The target is a VanZ-like domain-containing protein from Clostridium.

Target sequence: MNKKLKWFLLIAWMCIIFWFSHQPSIQSDEQSYLVISMLRTIGINFNGIFGELSNFIIRKLGHFTEYFILYILFYNVLKEYFKFKSSILLSIVFVFLYACSDEFHQLFVIGREGSIKDVILDTSGGMMGMLIVYIKNKIKYVSTL

Starting antibody Fv, with heavy (HC) and light (LC) chains each numbered sequentially: VH: QVQLVQSGAEVKKPGSSVKVSCKASGGDILEYRISWVRQAPGQGLEWMGWILLFVESRNYAQKFQGRVIITADESSNTAYMELNSLKSEDTAVYYCAKIDLGLLSEDDGDDRTELDIWGQGTMVTVSS VL: DIVLTQTPLSLPVSLGDQASISCRSSQSVVDSNGNNYLHWYLQKPGQSPKLLIYKASNRASGVPDRFSGSGSGTDFTLKISRVEAEDLGVYFCSQVVSKTTYTFGAGTKLELK

The two are predicted to dock like this:
């Protein structure tokens, strides 16, 4: 995959995350409900499993997944310019900084609140991405033995 | 551009030990398999062993098993080869060389085994 | 116990000649994907070895296209289409047993007549 495509995917995903964070709380709730309804149509009764917490859990899974993907995209760009250790560490730093900026932005969106807990959640999504990248490369190196 | 810079020439007495360093510049030793190869005067190349620091794995040629210790230090970006119980037959130029295993590559089907960059060599002379 | 036999051990040439160096392995060095783990190195007088050809036929970065490698399995050839003064030195083939242990051929000295 070439450098231009890697940069495009990263910037596009950052814009998508910003767009979702810009939505008022009512529209975000509707998006979470839509996801729950889609799961039901494929046979997953999310409301039956989690009850009143379904919307909360979907929103948290969304945040985690957004920042997991964001980490992968940061890493794919940064590995073009930096060595492995630097690429891994800079990617999680940029995920954290973007999560901070995203929560700061939410202070200005109707019905939404900035929260340190959401930064921790978002960064944990990035940490999962970091773990996957690290394990994938460990396995690749072990296979050369 | 990656470069491997080795420590200077050494003169040793039989029965002693030598430790040759190999510092990587322009690259990260964590990402490389570092091999040690020696060449006695007028002779061919003889592989001694390698270290792959990322997974903390080592392999030694049977001839040197028990006498060679290959290590690396990530913080100094330096690999080391220590050869113990030196004999006059150990008089040689000692090279470090690297394999870039392509940590940054998405190509999982293509194992690299070639020694793409070599150090300048370290002459070790064993004499009384 | 893989042995690499290089022939000839000494190859006198005139500048501009074509040169051909053979490397024979006692066991196949090809993997299930068709990759031949045989590599060629040149050691110029007073210098460390330098990679020329990897995986039998691929030129390393900066290697002129007058160098070509061919062969598969057990029989490999390095060809130089027009020998230049900078090509003089000792050529080594190498292979990797189980991708982790290395064997070198004895070397072929390319020298002026």
């Amino acid at each position: 995959m070439n450098k231009k495509l890697k940069w495009f995917l990263l910037i596009a995903w950052m814009c998508i995350i910003f767009w979702f964070s810009h939505q008022p709380s009512i529209q975000s709730d509707e998006q979470s409900y839509l996801v729950i309804s889609m799961l039901r149509t494929i046979g997953i009764n999310f409301n039956g499993i989690f009850g009143e917490l379904s919307n909360f859990i979907i929103r948290k899974l969304g945040h985690f997944t957004e920042y997991f993907i964001l980490y992968i995209l940061f890493y794919n760009v940064l590995k073009e310019y930096f060595k492995f250790k630097s690429s891994i560490l800079l990617s999680i730093v940029f995920v954290f900084l973007y999560a901070c900026s995203d929560e700061f932005h939410q202070l200005f969106v109707i019905g939404r609140e900035g929260s340190i807990k959401d930064v921790i959640l978002d960064t944990s999504g990035g940490m999962m991405g970091m773990l996957i990248v690290y394990i994938k490369n460990k396995i690749k190196y072990v296979s050369t033995l | 551009q990656v470069q491997l810079v080795q420590s200077g020439a050494e003169v040793k007495k039989p029965g002693s030990s030598v430790k040759v360093s190999c510092k990587a510049s322009g690259g990260d030793i964590l990402e490389y398999r570092i091999s040690w190869v020696r060449q006695a005067p007028g002779q061919g190349l003889e592989w001694m062993g390698w270290i792959l620091l990322f997974v903390e794995s080592r392999n030694y040629a049977q001839k040197f098993q028990g006498r060679v210790i290959i290590t690396a230090d990530e913080s100094s970006n330096t690999a080391y080869m220590e050869l113990n119980s030196l004999k006059s037959e150990d008089t040689a130029v000692y090279y470090c060389a690297k394999i870039d295993l392509g940590l940054l590559s998405e190509d999982d089907g293509d194992d690299r085994t070639e020694l793409d960059i070599w150090g300048q060599g370290t002459m070790v002379t064993v004499s009384s | 116990d893989i042995v690499l036999t290089q022939t000839p051990l000494s190859l006198p040439v005139s500048l501009g000649d074509q040169a051909s160096i053979s490397c024979r392995s006692s066991q196949s060095v090809v993997d299930s994907n068709g990759n031949n783990y045989l590599h060629w190195y040149l050691q110029k007088p007073g210098q460390s070895p330098k990679l020329l050809i990897y995986k039998a036929s691929n030129r390393a970065s900066g290697v002129p296209d007058r160098f070509s490698g061919s062969g598969s399995g057990t029989d490999f050839t390095l060809k130089i289409s027009r020998v230049e003064a900078e090509d003089l030195g000792v050529y080594f083939c190498s292979q990797v047993v189980s991708k982790t242990t290395y064997t070198f051929g004895a070397g072929t000295k390319l020298e002026l007549k």

Every structure and every effect on binding described here is a computational prediction, not a measurement.

## Variant 1: HC L104P

Would you expect HC L104P to destabilise the binder–target complex?

Prediction: Yes, the complex is likely destabilised.

HC L104, in CDR-H3, only grazes target Y75 and K79, yet with proline there the binder can no longer be placed with confidence. So little contact is at stake that the backbone is the likelier cause: proline restricts it, which may not suit the loop in its present surroundings. The starting design remains the current lead.

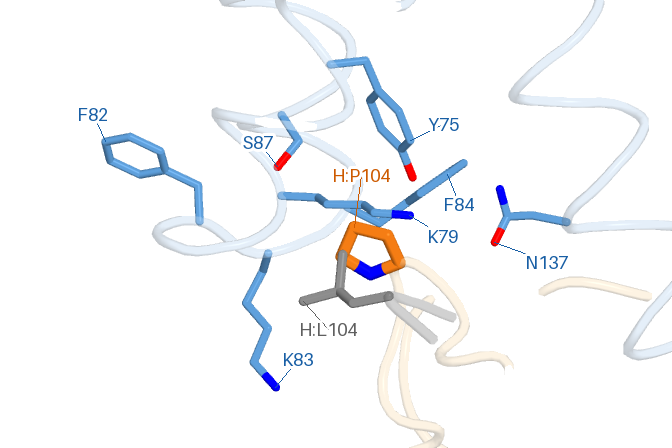
HC L104P with target residues including Y75 and K79, showing the old side chain in gray, the new one in orange and the target's residues in blue. These views use one predicted model apiece and draw its polar contacts as dashes; the discussion ignores those that don't recur across predictions.

## Variant 2: HC E106Q

If the current lead acquires HC E106Q, which way does binding move?

Prediction: Probably nowhere; it stays about flat.

HC E106 in CDR-H3 brushes target M1 and K6. Glutamine, similar in size but uncharged, brushes target N137 instead, while HC L103 gains a backbone hydrogen bond to target Y141. One marginal contact replaces another, suggesting that the charge contributes little in this design. The substitution is not kept.

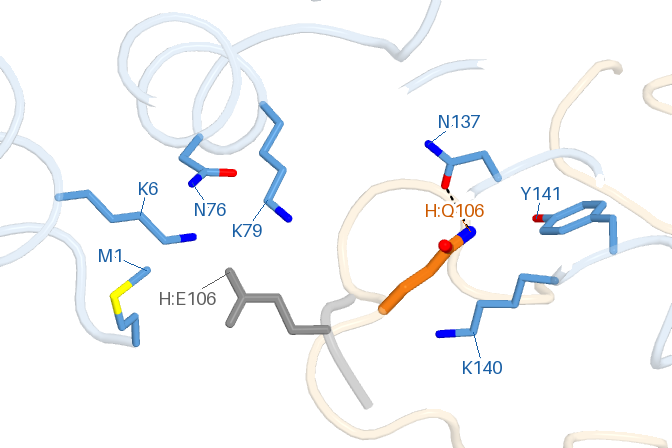
HC E106Q with target residues including M1, K6 and N137.

## Variant 3: HC F54Q

In which direction does HC F54Q push binding?

Prediction: Sharply downward.

HC F54 in CDR-H2 nestles among target F84, Y134, N137, K138 and Y141, and its backbone hydrogen-bonds to K138. With glutamine, no reliable binding geometry emerges. A flexible, polar amide is probably a poor replacement for a flat, nonpolar ring among aromatic neighbours. F54 stays.

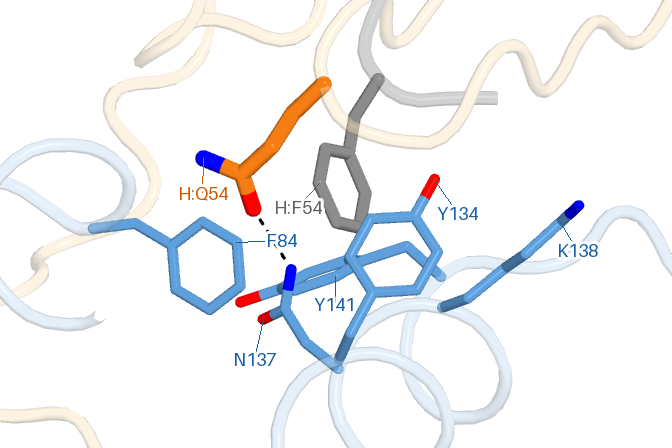
HC F54Q with target F84, Y134, N137, K138 and Y141.

## Variant 4: HC R33S

Would you expect HC R33S to destabilise the complex?

Prediction: Yes, and probably severely.

HC R33 in CDR-H1 hydrogen-bonds to both the side chain and the backbone of target T144, near the C-terminus. Serine can form hydrogen bonds too, but it is presumably too short to reach these partners, and the position of the binder becomes uncertain. The current lead keeps its arginine.

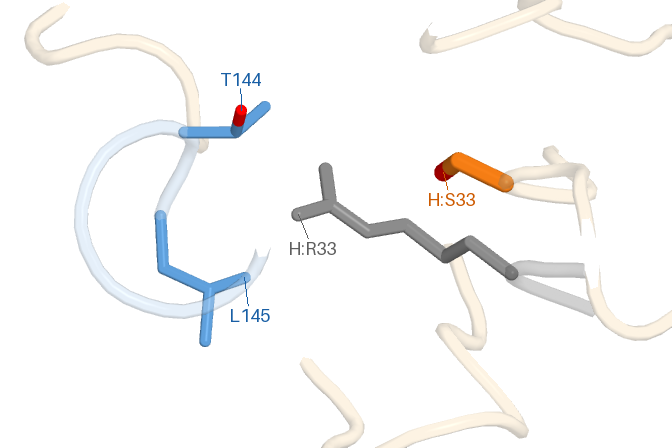
HC R33S with target T144 and L145.

## Variant 5: HC L101F

Suppose the current lead acquires HC L101F: which way does binding move?

Prediction: Most likely a long way down.

HC L101 in CDR-H3 rests against target Y141 and T144. Phenylalanine is also nonpolar, but it is larger and more rigid, and the variant has no dependable placement on the target. The ring may not fit the space that leucine fills. The substitution is dropped.

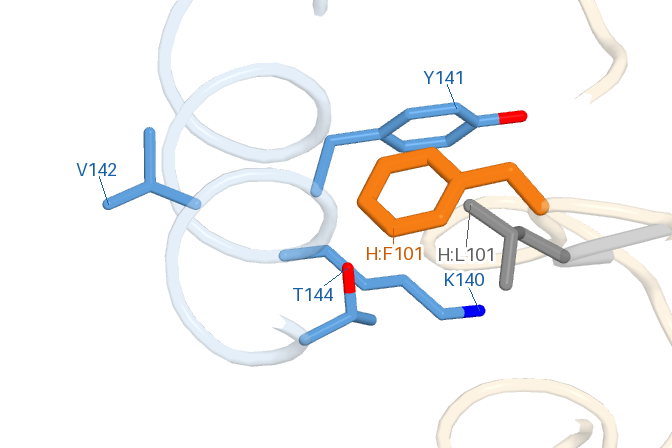
HC L101F laid onto the earlier design's pose, with target K140, Y141, V142 and T144.

## Variant 6: HC S105L

In which direction does HC S105L push binding?

Prediction: Nowhere; it roughly stays put.

HC S105 in CDR-H3 has no lasting contact with the target, whereas leucine reaches target I72 and N76. A new contact need not bring a net gain: perhaps this one is too peripheral, or costs as much in loop rearrangement as it returns. The current lead is unchanged.

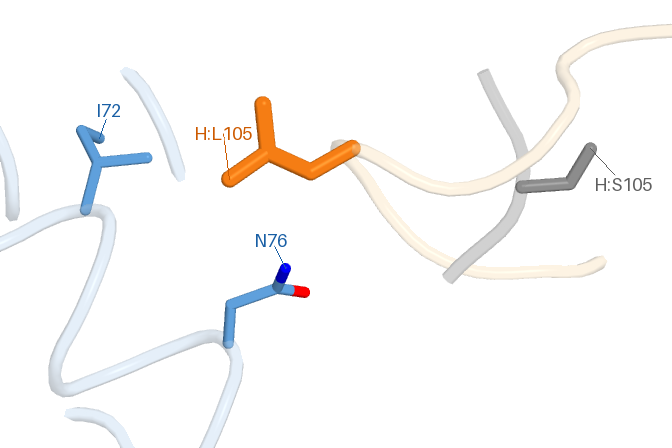
HC S105L with target I72 and N76, the old binder laid onto the new pose.

## Variant 7: HC R33Y

Would you expect HC R33Y to destabilise the complex?

Prediction: Yes, the complex is likely much less stable.

Tyrosine offers more reach than serine, but it too leaves the binding geometry unresolved where HC R33 hydrogen-bonds to target T144. With a small and a large hydroxyl-bearing residue both faring badly, the position seems to need something more particular to arginine, such as its flexible chain and positively charged, hydrogen-donating tip. R33 stays.

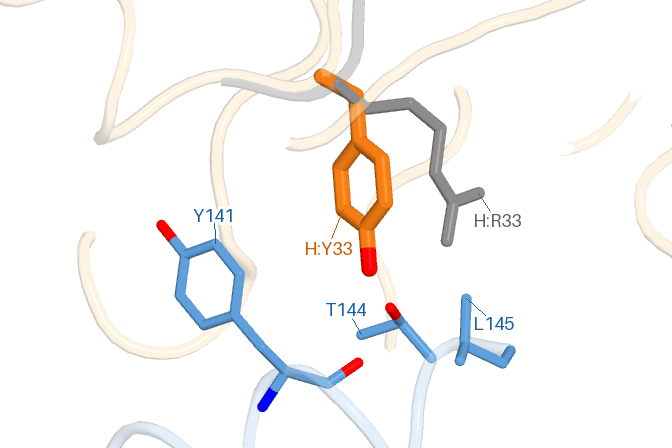
HC R33Y laid onto the earlier design's pose, with target Y141, T144 and L145.

## Variant 8: HC L30W

If the current lead acquires HC L30W, which way does binding move?

Prediction: Downward, most likely.

HC L30 in CDR-H1 makes only glancing contact with target Y141. Tryptophan supplies more surface, but no trustworthy arrangement of the complex results. Its bulk may crowd the interface or distort the loop, though the contacts do not settle this. Leucine is retained.

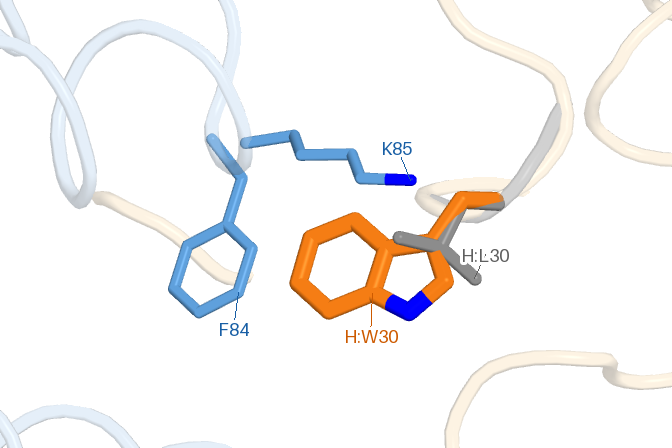
HC L30W laid onto the earlier design's pose, with target F84 and K85.

## Variant 9: HC G102N

In which direction does HC G102N push binding?

Prediction: Downward.

HC G102 in CDR-H3 hydrogen-bonds to target K140 through its backbone. With asparagine, it is unclear where the binder sits. Glycine allows close approach and unusual backbone angles, and a side chain could compromise either. The starting design is still the current lead.

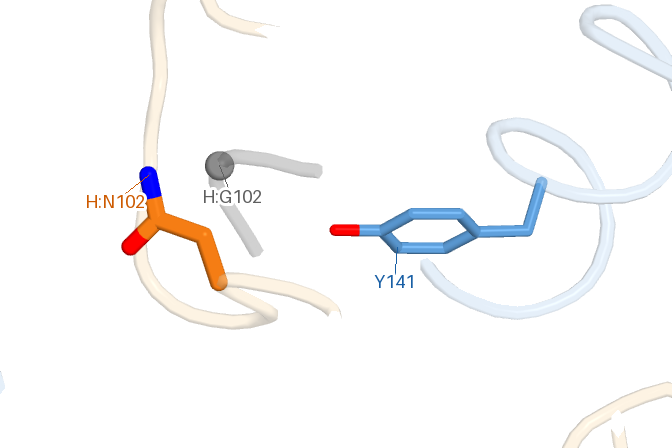
HC G102N with target Y141.

## Variant 10: HC L103D

Would you expect HC L103D to destabilise the complex?

Prediction: No, the complex is likely stabilised.

HC L103 in CDR-H3 lies against target F84, N137 and Y141, while aspartate holds no consistent contact. Nearby, HC L104 gains contact with target K140, and HC E31 exchanges its backbone hydrogen bond to target Y141 for packing against that residue.

These changes do not readily explain the gain. The loop may settle more comfortably, or a negative charge may suit this lysine-rich face. HC L103D is carried forward in the current lead.

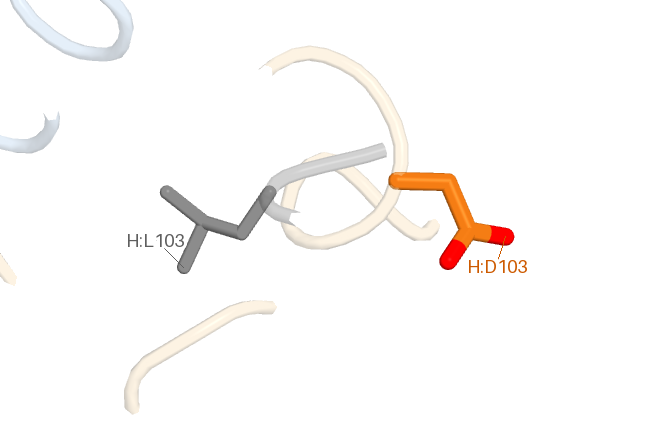
HC L103D, the old binder laid onto the new pose, with no target residue close enough to be drawn.

## Variant 11: HC E31R

Suppose the current lead now acquires HC E31R: which way does binding move?

Prediction: Upward, most likely.

HC E31 in CDR-H1 simply leans on target Y141. Arginine hydrogen-bonds to target Y75, N137 and Y141 and lies against F84. Around it, HC D103 gains a hydrogen bond to target Y75, HC V55 meets target L145, and the backbone bond from HC G102 moves from target K140 to Y141. HC L30 loses contact with target F84.

Why might a positive residue suit a lysine-rich target? Its immediate partners are uncharged, and its length and hydrogen-bond donors appear to match them well. The current lead becomes HC E31R/L103D.

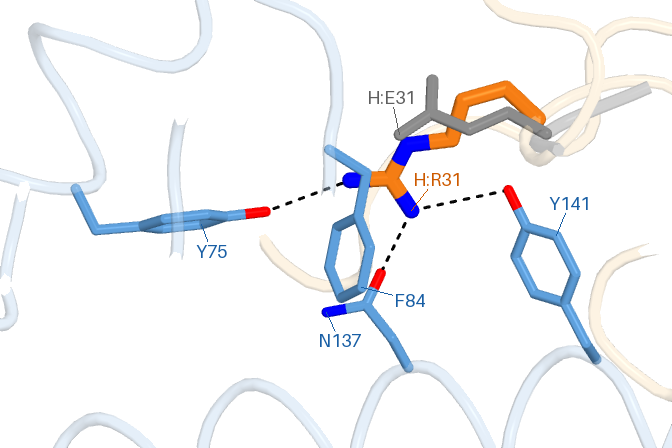
HC E31R with target Y75, F84, N137 and Y141.

## Variant 12: HC L52H

In which direction does HC L52H push binding?

Prediction: Steeply downward.

At this CDR-H2 position, leucine and histidine both touch target Y141. The differences lie elsewhere: HC R31 loses its hydrogen bonds to target Y75 and N137 and its contact with F84, while HC R33 adds packing against target T144. The polar ring may shift the fit around Y141 enough to dislodge R31. The current lead keeps L52.

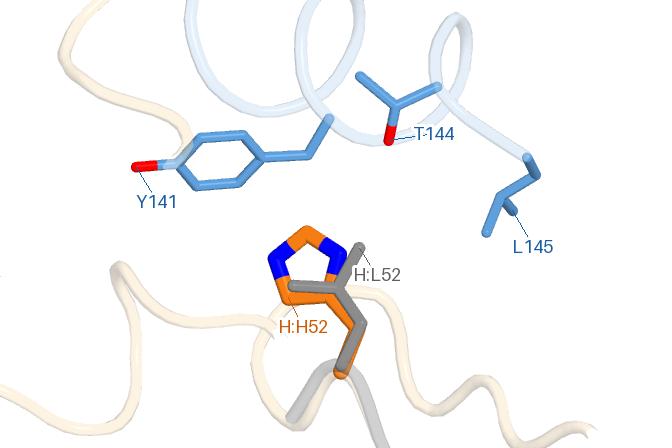
HC L52H with target Y141, T144 and L145.

## Variant 13: HC L104P

Would you expect HC L104P to destabilise the complex formed by the current lead, HC E31R/L103D?

Prediction: No, this time the complex is likely stabilised.

HC L104 now sits against target K136 and K140. Proline preserves those contacts and adds target N137. With the loop lying differently, its rigidity plausibly holds a useful shape. The opposite result from variant 1 reflects the changed background, although we cannot separate the roles of HC E31R and L103D. The proline joins the current lead.

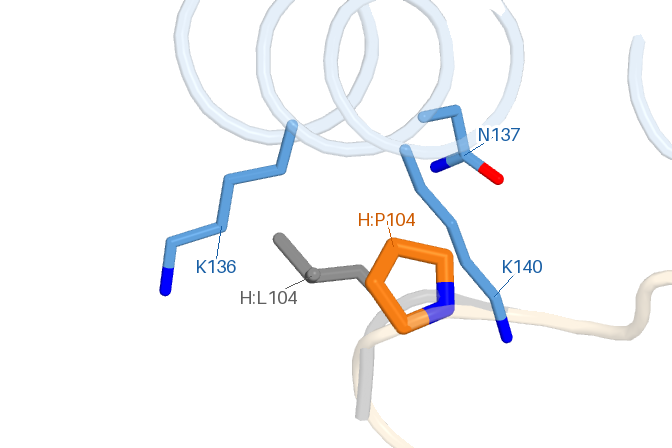
HC L104P with target K136, N137 and K140.

## Variant 14: HC L101D

If the current lead acquires HC L101D, which way does binding move?

Prediction: Downward, most likely.

Like HC L101, aspartate touches target Y141 and hydrogen-bonds to target K140 through its backbone. HC L30 even regains target F84, so the contacts alone do not explain the decline. Partly burying a charge beside an aromatic ring may be costly. Together with HC L101F, this suggests that both size and nonpolar character matter here. Leucine stays.

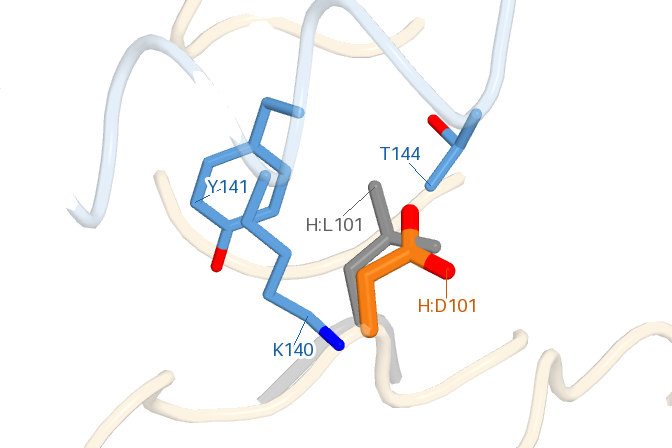
HC L101D with target K140, Y141 and T144.

## The final design

The best design overall is HC E31R/L103D/L104P. It is predicted to bind far better than the starting design, and its interface is modelled with confidence.

Final sequence: VH: QVQLVQSGAEVKKPGSSVKVSCKASGGDILRYRISWVRQAPGQGLEWMGWILLFVESRNYAQKFQGRVIITADESSNTAYMELNSLKSEDTAVYYCAKIDLGDPSEDDGDDRTELDIWGQGTMVTVSS VL: DIVLTQTPLSLPVSLGDQASISCRSSQSVVDSNGNNYLHWYLQKPGQSPKLLIYKASNRASGVPDRFSGSGSGTDFTLKISRVEAEDLGVYFCSQVVSKTTYTFGAGTKLELK

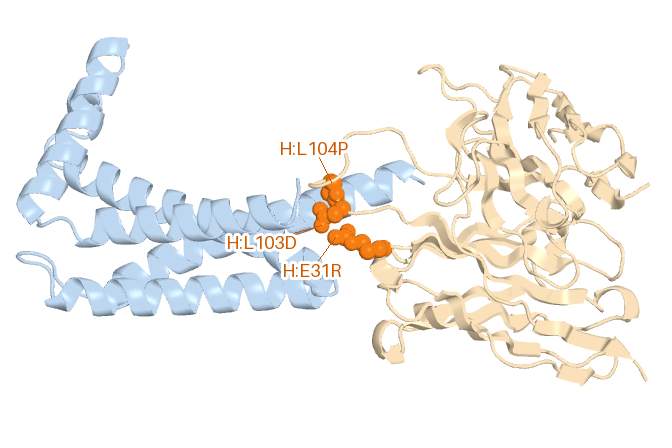
The whole final complex, with the target in pale blue, the binder in pale orange and the side chains that differ from the start as orange spheres.

## What this target wants from a binder

The predictions favor a binder built around target Y141, F84 and N137. HC F54 supplies an aromatic ring among them, HC L52 and L101 supply medium-sized nonpolar side chains against Y141, and HC R31 links this patch to target Y75 through hydrogen bonds. At the target's C-terminus, HC R33 holds T144, while HC W50, V55 and S57 and LC T100 surround L145.

In CDR-H3, the predictions favor glycine at HC 102, aspartate at 103 and, once R31 and D103 are present, proline at 104. Acidic residues meet the surrounding lysines in the final model: HC D103 pairs with target K79, HC E106 with K6 and K79, HC D107 with K140, and framework HC E74 with K85. These salt bridges are not individually shown to matter, and HC E106Q makes little predicted difference in the starting design.

The predictions argue against polar replacements at HC 52, 54 and 101, against extra bulk at HC 30, 101 and 102, and against giving up the arginine at HC 33.